# Mutating a minibinder against a VapC family toxin

The target is a type II toxin-antitoxin system VapC family toxin from Nitrososphaerales.

Target sequence: MEMTSVADTRLLLTLQFPPDDVVKRNIQTFIQKEMADGIILPSIVLSEFLKIAGSRIGVQAVTRTINVLKERGMKVRSIDEVLALEAGKLLIQHTYVPFADALIASFVSTKAAEYVLSDDPHFKILGIKIRWI

Starting binder sequence: MREKLKEFFVNILGFDAEGVEKSLDNEEKFPPSMRDLYRAIRRGDREELRRALERFLEEAGISAYMRKKLRNELERFIEENL

This is the structural model for those sequences.
Amino acid sequence: MEMTSVADTRLLLTLQFPPDDVVKRNIQTFIQKEMADGIILPSIVLSEFLKIAGSRIGVQAVTRTINVLKERGMKVRSIDEVLALEAGKLLIQHTYVPFADALIASFVSTKAAEYVLSDDPHFKILGIKIRWI
Amino acid sequence: MREKLKEFFVNILGFDAEGVEKSLDNEEKFPPSMRDLYRAIRRGDREELRRALERFLEEAGISAYMRKKLRNELERFIEENL
Repeated sequence: MEMTSVADTRLLLTLQFPPDDVVKRNIQTFIQKEMADGIILPSIVLSEFLKIAGSRIGVQAVTRTINVLKERGMKVRSIDEVLALEAGKLLIQHTYVPFADALIASFVSTKAAEYVLSDDPHFKILGIKIRWI
Repeated sequence: MREKLKEFFVNILGFDAEGVEKSLDNEEKFPPSMRDLYRAIRRGDREELRRALERFLEEAGISAYMRKKLRNELERFIEENL
């Protein structure tokens, strides 16, 4: 069954900075498998990844990584009005969840994606299905 | 006490600082697993907090790596605050 997913920033950070060789292999295999059904890359995730990774390896290296991921099949998507309003609704009910997580979650709650690729408990608290390595 | 709760929920669990602050006066805004954590911290019960964190992590399906990281942060929190 083909099921589109949406990437959390932790996916990109774990791919770029795996804590050990086991996670390195597992994240690469995981992404390749999920790519078969399509991975949405929200524009907010690009900003967070650039901020965190860019301070460590430079803006140009991060931009190259993003371009490689897009060439491999990740689809960058903007946050439109429907997604923005949905994120706001989630935050009314869960004011303690970070704003970026609500924006990512809105892809699932609006049915643009089936689940978030993350291990962050914030998504489960929002009632959003997650998958991880 | 509020500083301890914010240290746990914001700095360790990564929740939004403003949203956490507004929710601290009404624990019913938190889901049950977060309320368990809140109550354990308020009671100063180290074992209750350890159990509540494990339930929270199991409910969320958290990776082994993240669970190890959060357990280590929990023990530091307990030592410094409880």

All structures and outcomes here are computed by a structural model, so they are plausible predictions that remain unmeasured.

## Design 1

Mutating binder Leu13 to Lys and Glu59 to Leu gives a much poorer predicted binder than the starting design, which remains the incumbent. Leu13, in helix 1, hydrogen-bonds through its backbone to target His122, while Glu59, in helix 4, only grazes target Lys124. The mutant has no reliable placement on the target, so contacts cannot show which change is responsible.

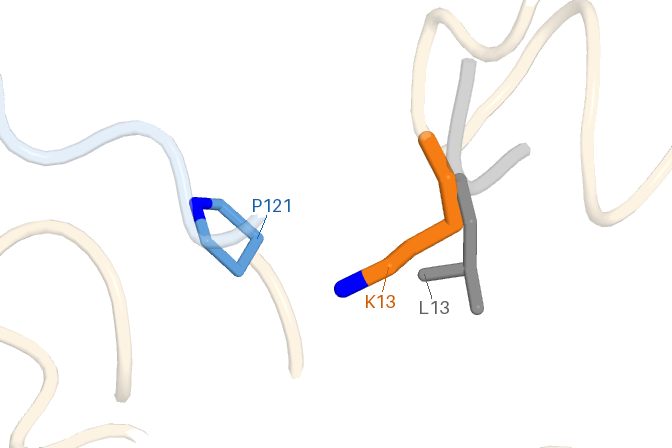
Leu13 to Lys near target Pro121, with the old side chain in gray, the new one in orange and the target in blue. Only one of the repeated predictions is pictured each time, with dashes for its possible hydrogen bonds; a bond that most other predictions lack is treated as absent in the text.

## Design 2

Binder Ser23 to Leu with Ala60 to Phe is predicted to be beneficial, and this design becomes the incumbent. In helix 2, position 23 trades a hydrogen bond to target Thr95 for nonpolar contact with target Tyr96. In helix 4, Ala60 lay against target Pro121 and Lys124, whereas Phe60 covers Lys124 and Ile125. Binder Met66 gains target Arg10, while binder Phe30 loses Tyr96 and binder Met34 loses Ile125. Both mutations may help by burying more nonpolar surface.

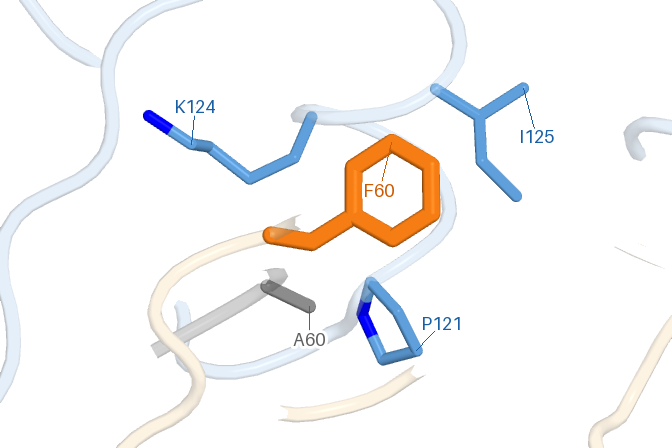
Ala60 to Phe beside target Pro121, Lys124 and Ile125.

## Design 3

With binder Leu23 to Val and Ile62 to Val, the design is a better predicted binder and takes over as incumbent. Val23 retains only light contact with target Thr95 and Tyr96. In the loop after helix 4, Ile62 rested on target Pro121, but Val62 meets Asp119, Lys124 and Ile130. Binder Phe30 regains Tyr96 as binder Pro31 slips away from it, and binder Tyr65 loses target Val23. The smaller side chains may let the binder settle differently.

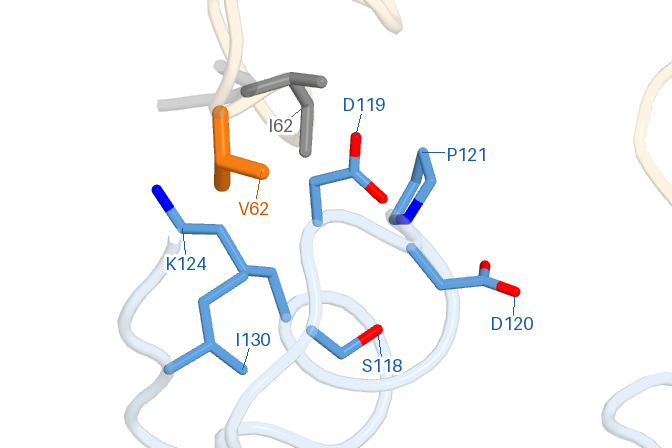
Ile62 to Val among target Ser118, Asp119, Asp120, Pro121, Lys124 and Ile130.

## Design 4

Binder Pro31 to Phe and Val62 to Ala are together predicted to be strongly deleterious, and Design 3 stays. Phe31 lies against target Tyr96, which the proline only brushed. Ala62 gives up target Asp119, Lys124 and Ile130 for a faint touch on Pro121. The cost could come from those losses or from removing a proline that stiffens its loop.

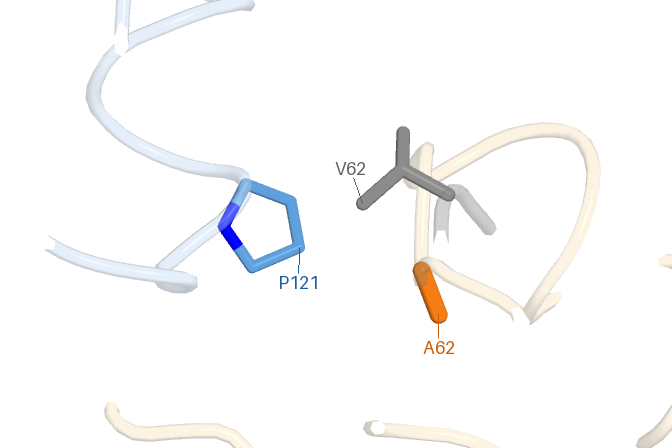
Val62 to Ala near target Pro121, with the old binder laid onto the new pose.

## Design 5

Changing binder Asp16 to Ser and Tyr65 to Glu is predicted to be neutral, so the incumbent is kept. Loop position 16 hydrogen-bonds to target Tyr96 backbone to backbone, which serine does as well as aspartate. In helix 5, Tyr65 touched target Pro19, and Glu65 finds no lasting partner. Neither original side chain appears essential.

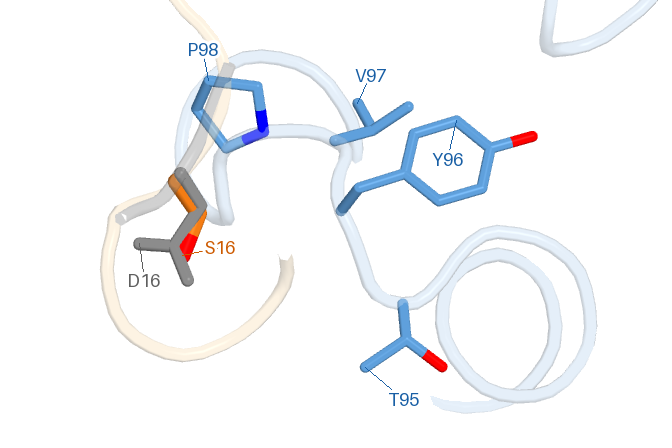
Asp16 to Ser beside target Thr95, Tyr96, Val97 and Pro98.

## Design 6

Binder Pro31 to Ile plus Phe60 to Tyr makes a far poorer predicted binder, and neither is kept. Pro31 grazes target Tyr96, and Phe60 sits against target Pro121, Lys124 and Ile125. The mutant complex is too uncertain to read. A hydroxyl may fit badly on this largely nonpolar patch, but this is also another setback involving the loss of Pro31.

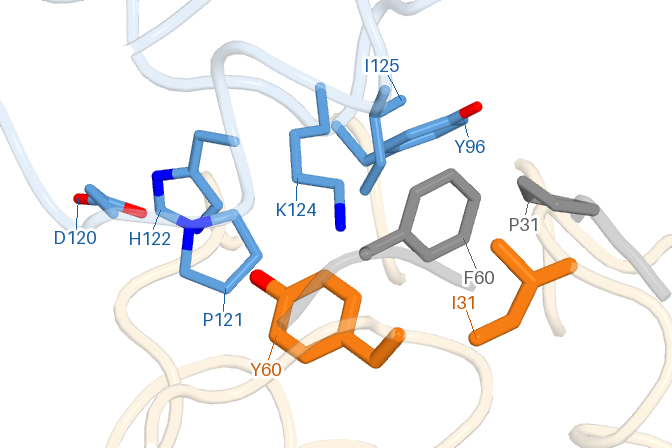
Phe60 to Tyr and Pro31 to Ile, with target Tyr96, Asp120, Pro121, His122, Lys124 and Ile125.

## Design 7

The combination of binder Leu13 to Thr and Val62 to Trp is predicted to be highly deleterious, leaving Design 3 in place. No dependable arrangement emerges to preserve the Leu13 bond to target His122 or the Val62 contacts with target Asp119, Lys124 and Ile130. Tryptophan may crowd the loop, or the β-branched threonine may disturb helix 1.

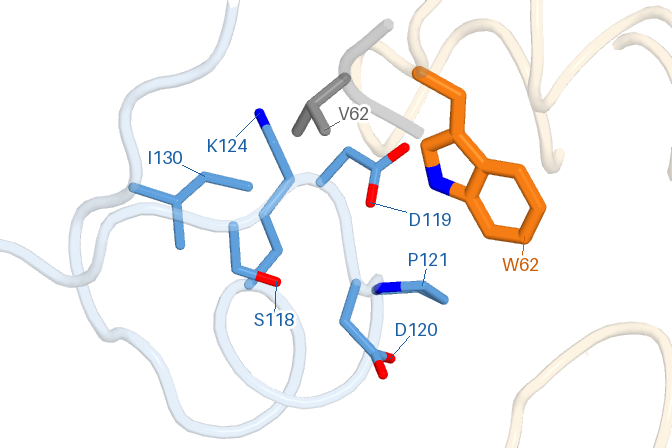
Val62 to Trp among target Ser118, Asp119, Asp120, Pro121, Lys124 and Ile130.

## Design 8

Binder Ala64 to Phe and Lys69 to Met yield a poorer predicted binder, and the incumbent holds. Neither of these helix 5 positions makes steady contact with the target before or after mutation, so the contacts leave the decline unexplained.

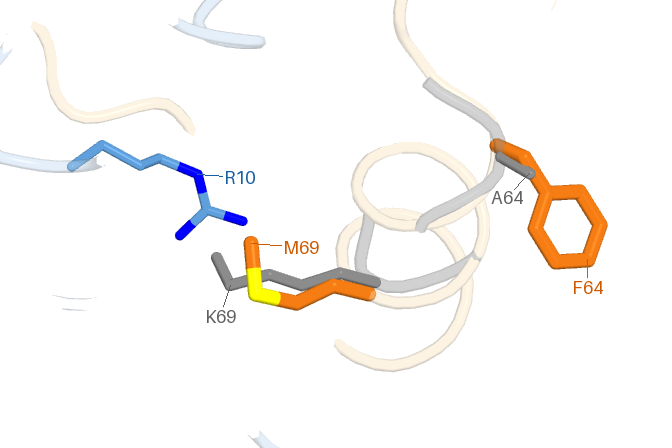
Lys69 to Met and Ala64 to Phe, shown with target Arg10.

## Design 9

Mutating binder Gly19 to Gln and Val62 to Gly is predicted to be beneficial, making this the new incumbent. In helix 2, Gln19 rests against target Thr95 and Tyr96, which glycine hardly reached. Gly62 only skims target Asp119, Ile130 and Trp132, but its neighbors engage: the binder Gly61 backbone hydrogen-bonds to target Lys124, and binder Ser63 meets Trp132. Glycine may allow a loop shape that other residues resist, though Gln19 could equally supply the gain. Binder Lys69 also comes near target Arg10, a potentially repulsive pairing.

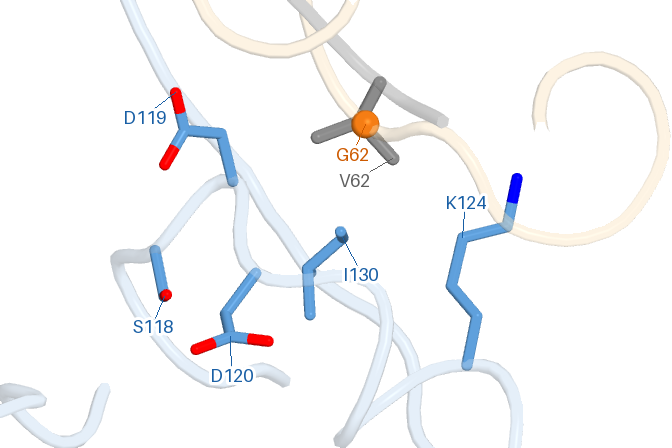
Val62 to Gly among target Ser118, Asp119, Asp120, Lys124 and Ile130.

## Design 10

A much poorer predicted binder results from binder Met34 to Ala and Phe60 to Ala, so Design 9 stays. Met34, in helix 3, leans on target Tyr96, and Phe60 covers target Pro121, Lys124 and Ile125. With both cut to a methyl group, the model cannot dock the binder convincingly, probably because two hydrophobic patches lose cover at once.

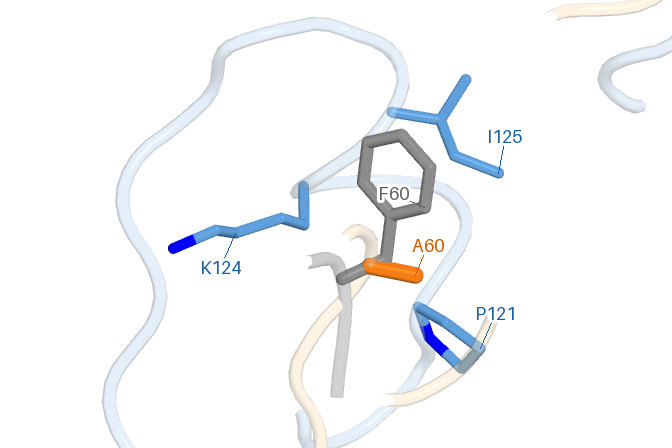
Phe60 to Ala beside target Pro121, Lys124 and Ile125.

## Design 11

Binder Gly14 to Ser with Phe56 to Val is predicted to be strongly deleterious and is dropped. Loop residue Ser14 brushes target Pro98 and His122 just as glycine did. In helix 4, Val56 loses the phenylalanine's hold on target Pro121 and Ile125. Binder Met34 shifts from target Tyr96 to Ile125, and binder Phe15 loses target Val97. The missing ring is the more visible cause, although serine could also strain a glycine turn.

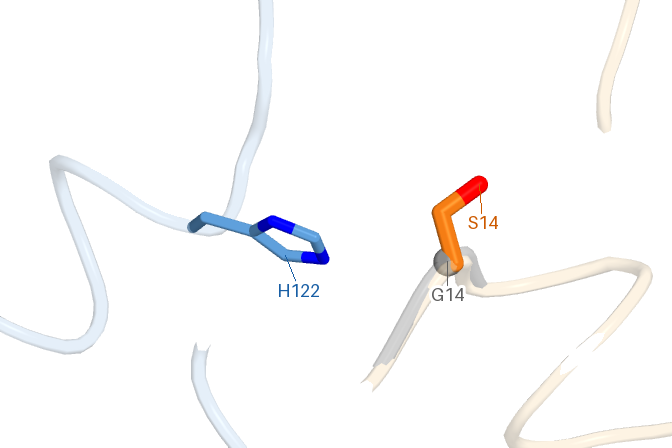
Gly14 to Ser near target His122.

## Design 12

With binder Gln19 to Arg and Phe30 to Gln, the design is a far poorer predicted binder, and the incumbent is unchanged. Gln19 contacts target Thr95 and Tyr96, and Phe30 meets the same tyrosine from a loop. The mutant has no trustworthy binding mode. Surrounding that aromatic ring with a charge and a polar amide may remove needed nonpolar contact.

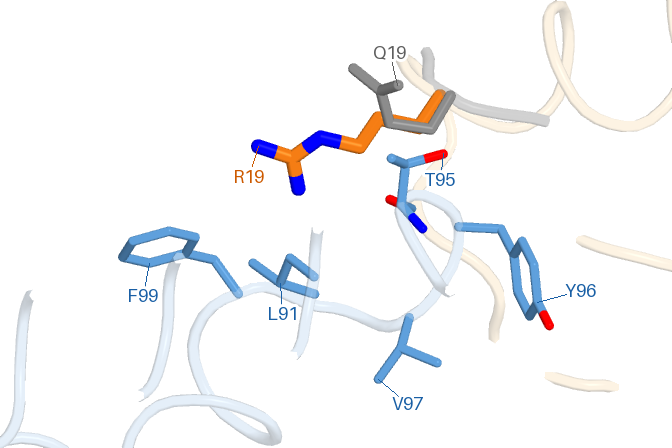
Gln19 to Arg near target Leu91, Thr95, Tyr96, Val97 and Phe99.

## Design 13

Binder Leu13 to Asn and Phe15 to Val are predicted to be severely deleterious as a pair, and neither is carried forward. Loop residue Phe15 bridges target Tyr96 and Val97 on one side and His122 and Ile125 on the other, a span probably beyond valine. The mutant's placement is unresolved, as with the earlier Leu13 replacements. Although Leu13 bonds to His122 through its backbone, its side chain may help position that backbone.

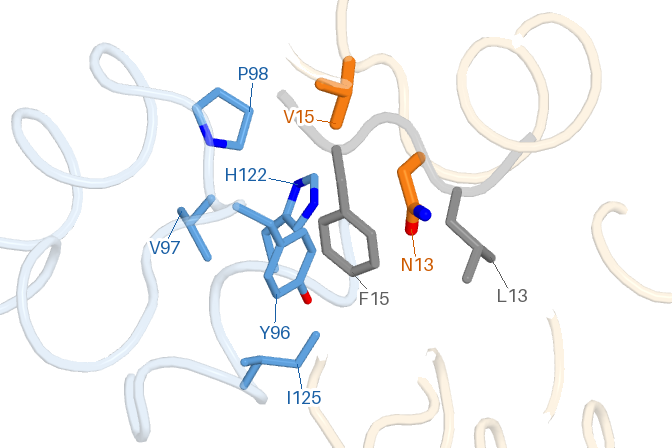
Phe15 to Val and Leu13 to Asn, with target Tyr96, Val97, Pro98, His122 and Ile125.

## Design 14

Replacing binder Met34 with Leu and Phe56 with Gly produces a much poorer predicted binder, so Design 9 remains. Leu34 preserves the contact with target Tyr96, but Gly56 abandons target Pro121 and Ile125. Binder Phe60 also loses Pro121, and the bond from binder Gly61 to target Lys124 disappears. This suggests that Phe56 supports the neighboring interface, and glycine may also loosen helix 4.

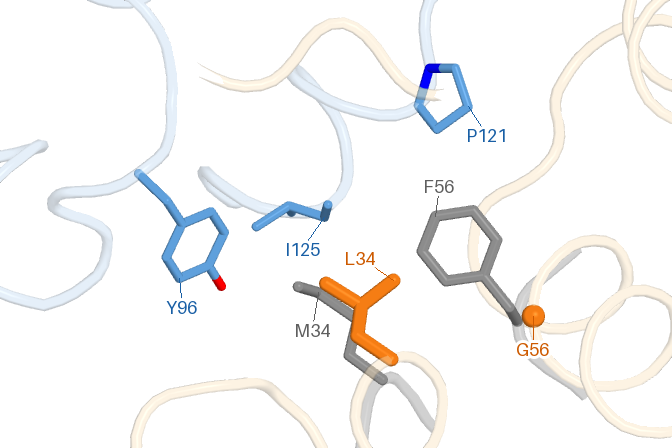
Met34 to Leu and Phe56 to Gly, with target Tyr96, Pro121 and Ile125.

## Design 15

The pairing of binder Phe56 to Leu and Tyr65 to Ala is predicted to be highly deleterious and is set aside. No credible complex emerges. In the incumbent, Tyr65 only grazes target Val23 and Asp119, and its earlier replacement was tolerated. Suspicion therefore falls on position 56, where even hydrophobic leucine may not match a flat ring against target Pro121 and Ile125.

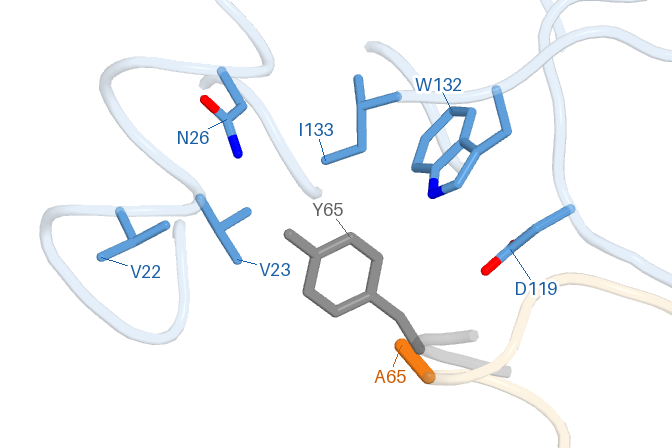
Tyr65 to Ala near target Val22, Val23, Asn26, Asp119, Trp132 and Ile133.

## Design 16

Binder Val20 to Phe and Met66 to Lys give a poorer predicted binder, and the incumbent stands. Phe20, in helix 2, contacts target Tyr96 more fully than valine did, but binder Gln19 loses that ring. In helix 5, Lys66 keeps the methionine's contact with target Asp119, loses Pro121 and brings a positive charge near Arg10. Binder Phe15 also loses target Val97, and binder Gly61 its hydrogen bond. Both crowding and repulsion are plausible.

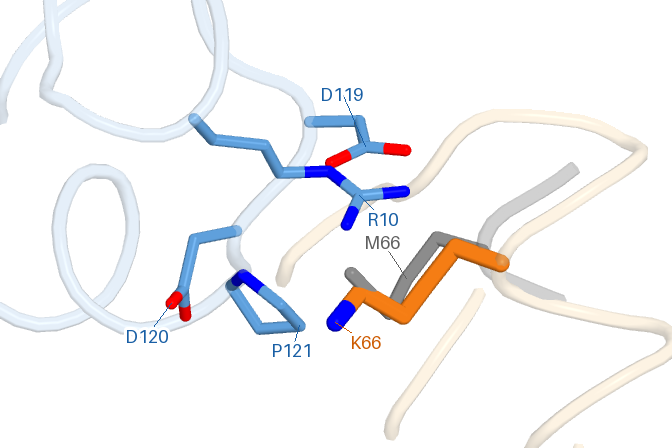
Met66 to Lys among target Arg10, Asp119, Asp120 and Pro121.

## Design 17

Mutating binder Phe60 to Ala and Tyr65 to Val is predicted to be strongly deleterious, leaving Design 9 as incumbent. The binder's position on the target becomes uncertain. Since Tyr65 makes only marginal contact, uncovering target Pro121, Lys124 and Ile125 at position 60 is the likelier cause. The starting design managed with Ala60, so the later interface may have come to depend on the ring.

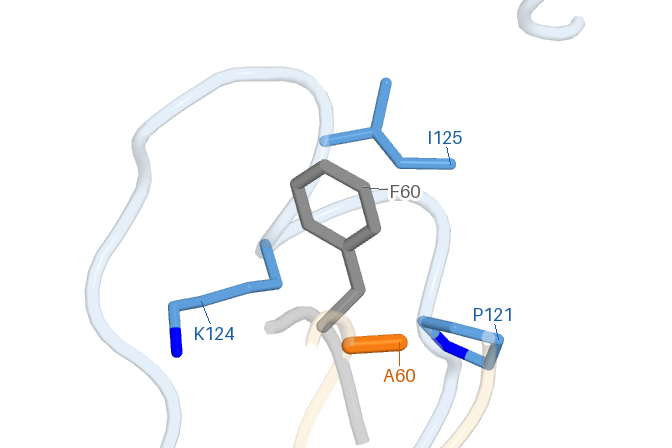
Phe60 to Ala next to target Pro121, Lys124 and Ile125.

## Design 18

With binder Phe15 to Tyr and Phe30 to Met, the result is a poorer predicted binder and is not kept. Tyr15 retains target Tyr96, His122 and Ile125 but loses Val97, while Met30 merely brushes Tyr96. New contacts from binder Pro31 to Tyr96 and binder Met66 to target Arg10 apparently fail to compensate. Either conservative swap may loosen the fit.

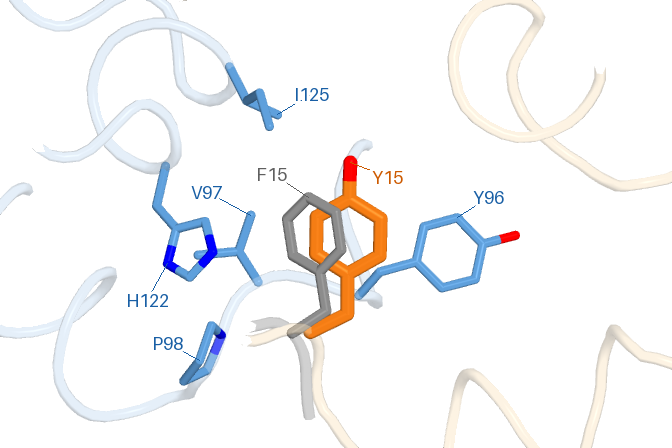
Phe15 to Tyr among target Tyr96, Val97, Pro98, His122 and Ile125.

## Design 19

Binder Gln19 to Pro with Phe56 to Leu is predicted to be severely deleterious, so the incumbent is retained. The model finds no convincing placement. Proline removes the glutamine's reach toward target Thr95 and Tyr96 and may distort helix 2, while leucine again displaces the ring from target Pro121 and Ile125. Either could account for the result.

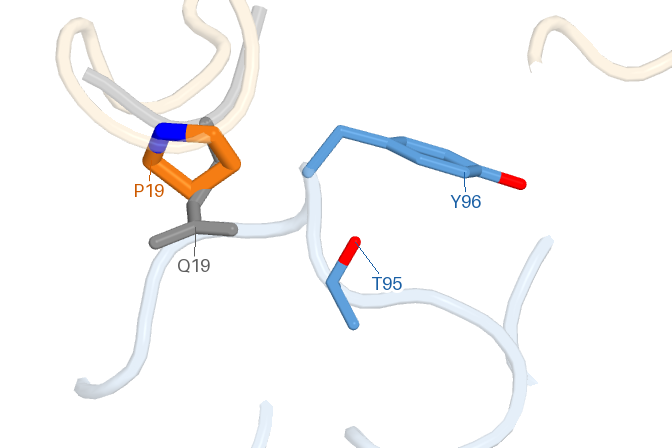
Gln19 to Pro beside target Thr95 and Tyr96.

## What the predictions favor

Design 9 is the best overall, a much better predicted binder than the start, with a confidently modelled interface. Its net mutations are Gly19 to Gln, Ser23 to Val, Ala60 to Phe and Ile62 to Gly.

Final binder sequence: MREKLKEFFVNILGFDAEQVEKVLDNEEKFPPSMRDLYRAIRRGDREELRRALERFLEEFGGSAYMRKKLRNELERFIEENL

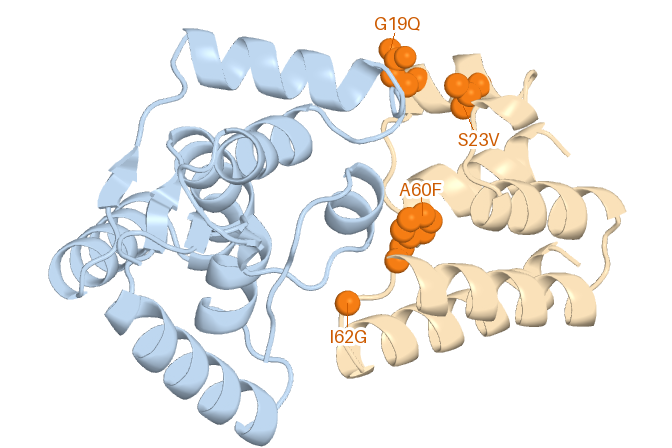
The final complex, with the target in pale blue, the binder in pale orange and side chains that differ from the start as orange spheres.

Because every design changes two residues, the preferences at single positions are inferences. The predictions favor hydrophobic cover over two neighboring target patches. Around target Tyr96, they favor Phe at binder position 30, a sizable nonpolar residue such as Met at 34, and Gln at 19. Over target Pro121 and Ile125, they favor Phe at both 56 and 60. Binder Phe15 joins the two patches.

Backbone hydrogen bonds run from binder Leu13 to target His122, from position 16 to Tyr96, and from Gly61 to Lys124. Position 16 accepts Asp or Ser, whereas Leu13 is best left alone. With Gln19 present, Gly at 62 suits the loop that sets binder Ser63 against target Asp119 and Trp132, and binder Met66 adds contact with Asp119 and Pro121. Position 65 appears more forgiving.

The predictions argue against shrinking the interface phenylalanines or making them more polar, replacing binder Pro31, placing a bulky ring at 62, and adding positive charge near target Arg10.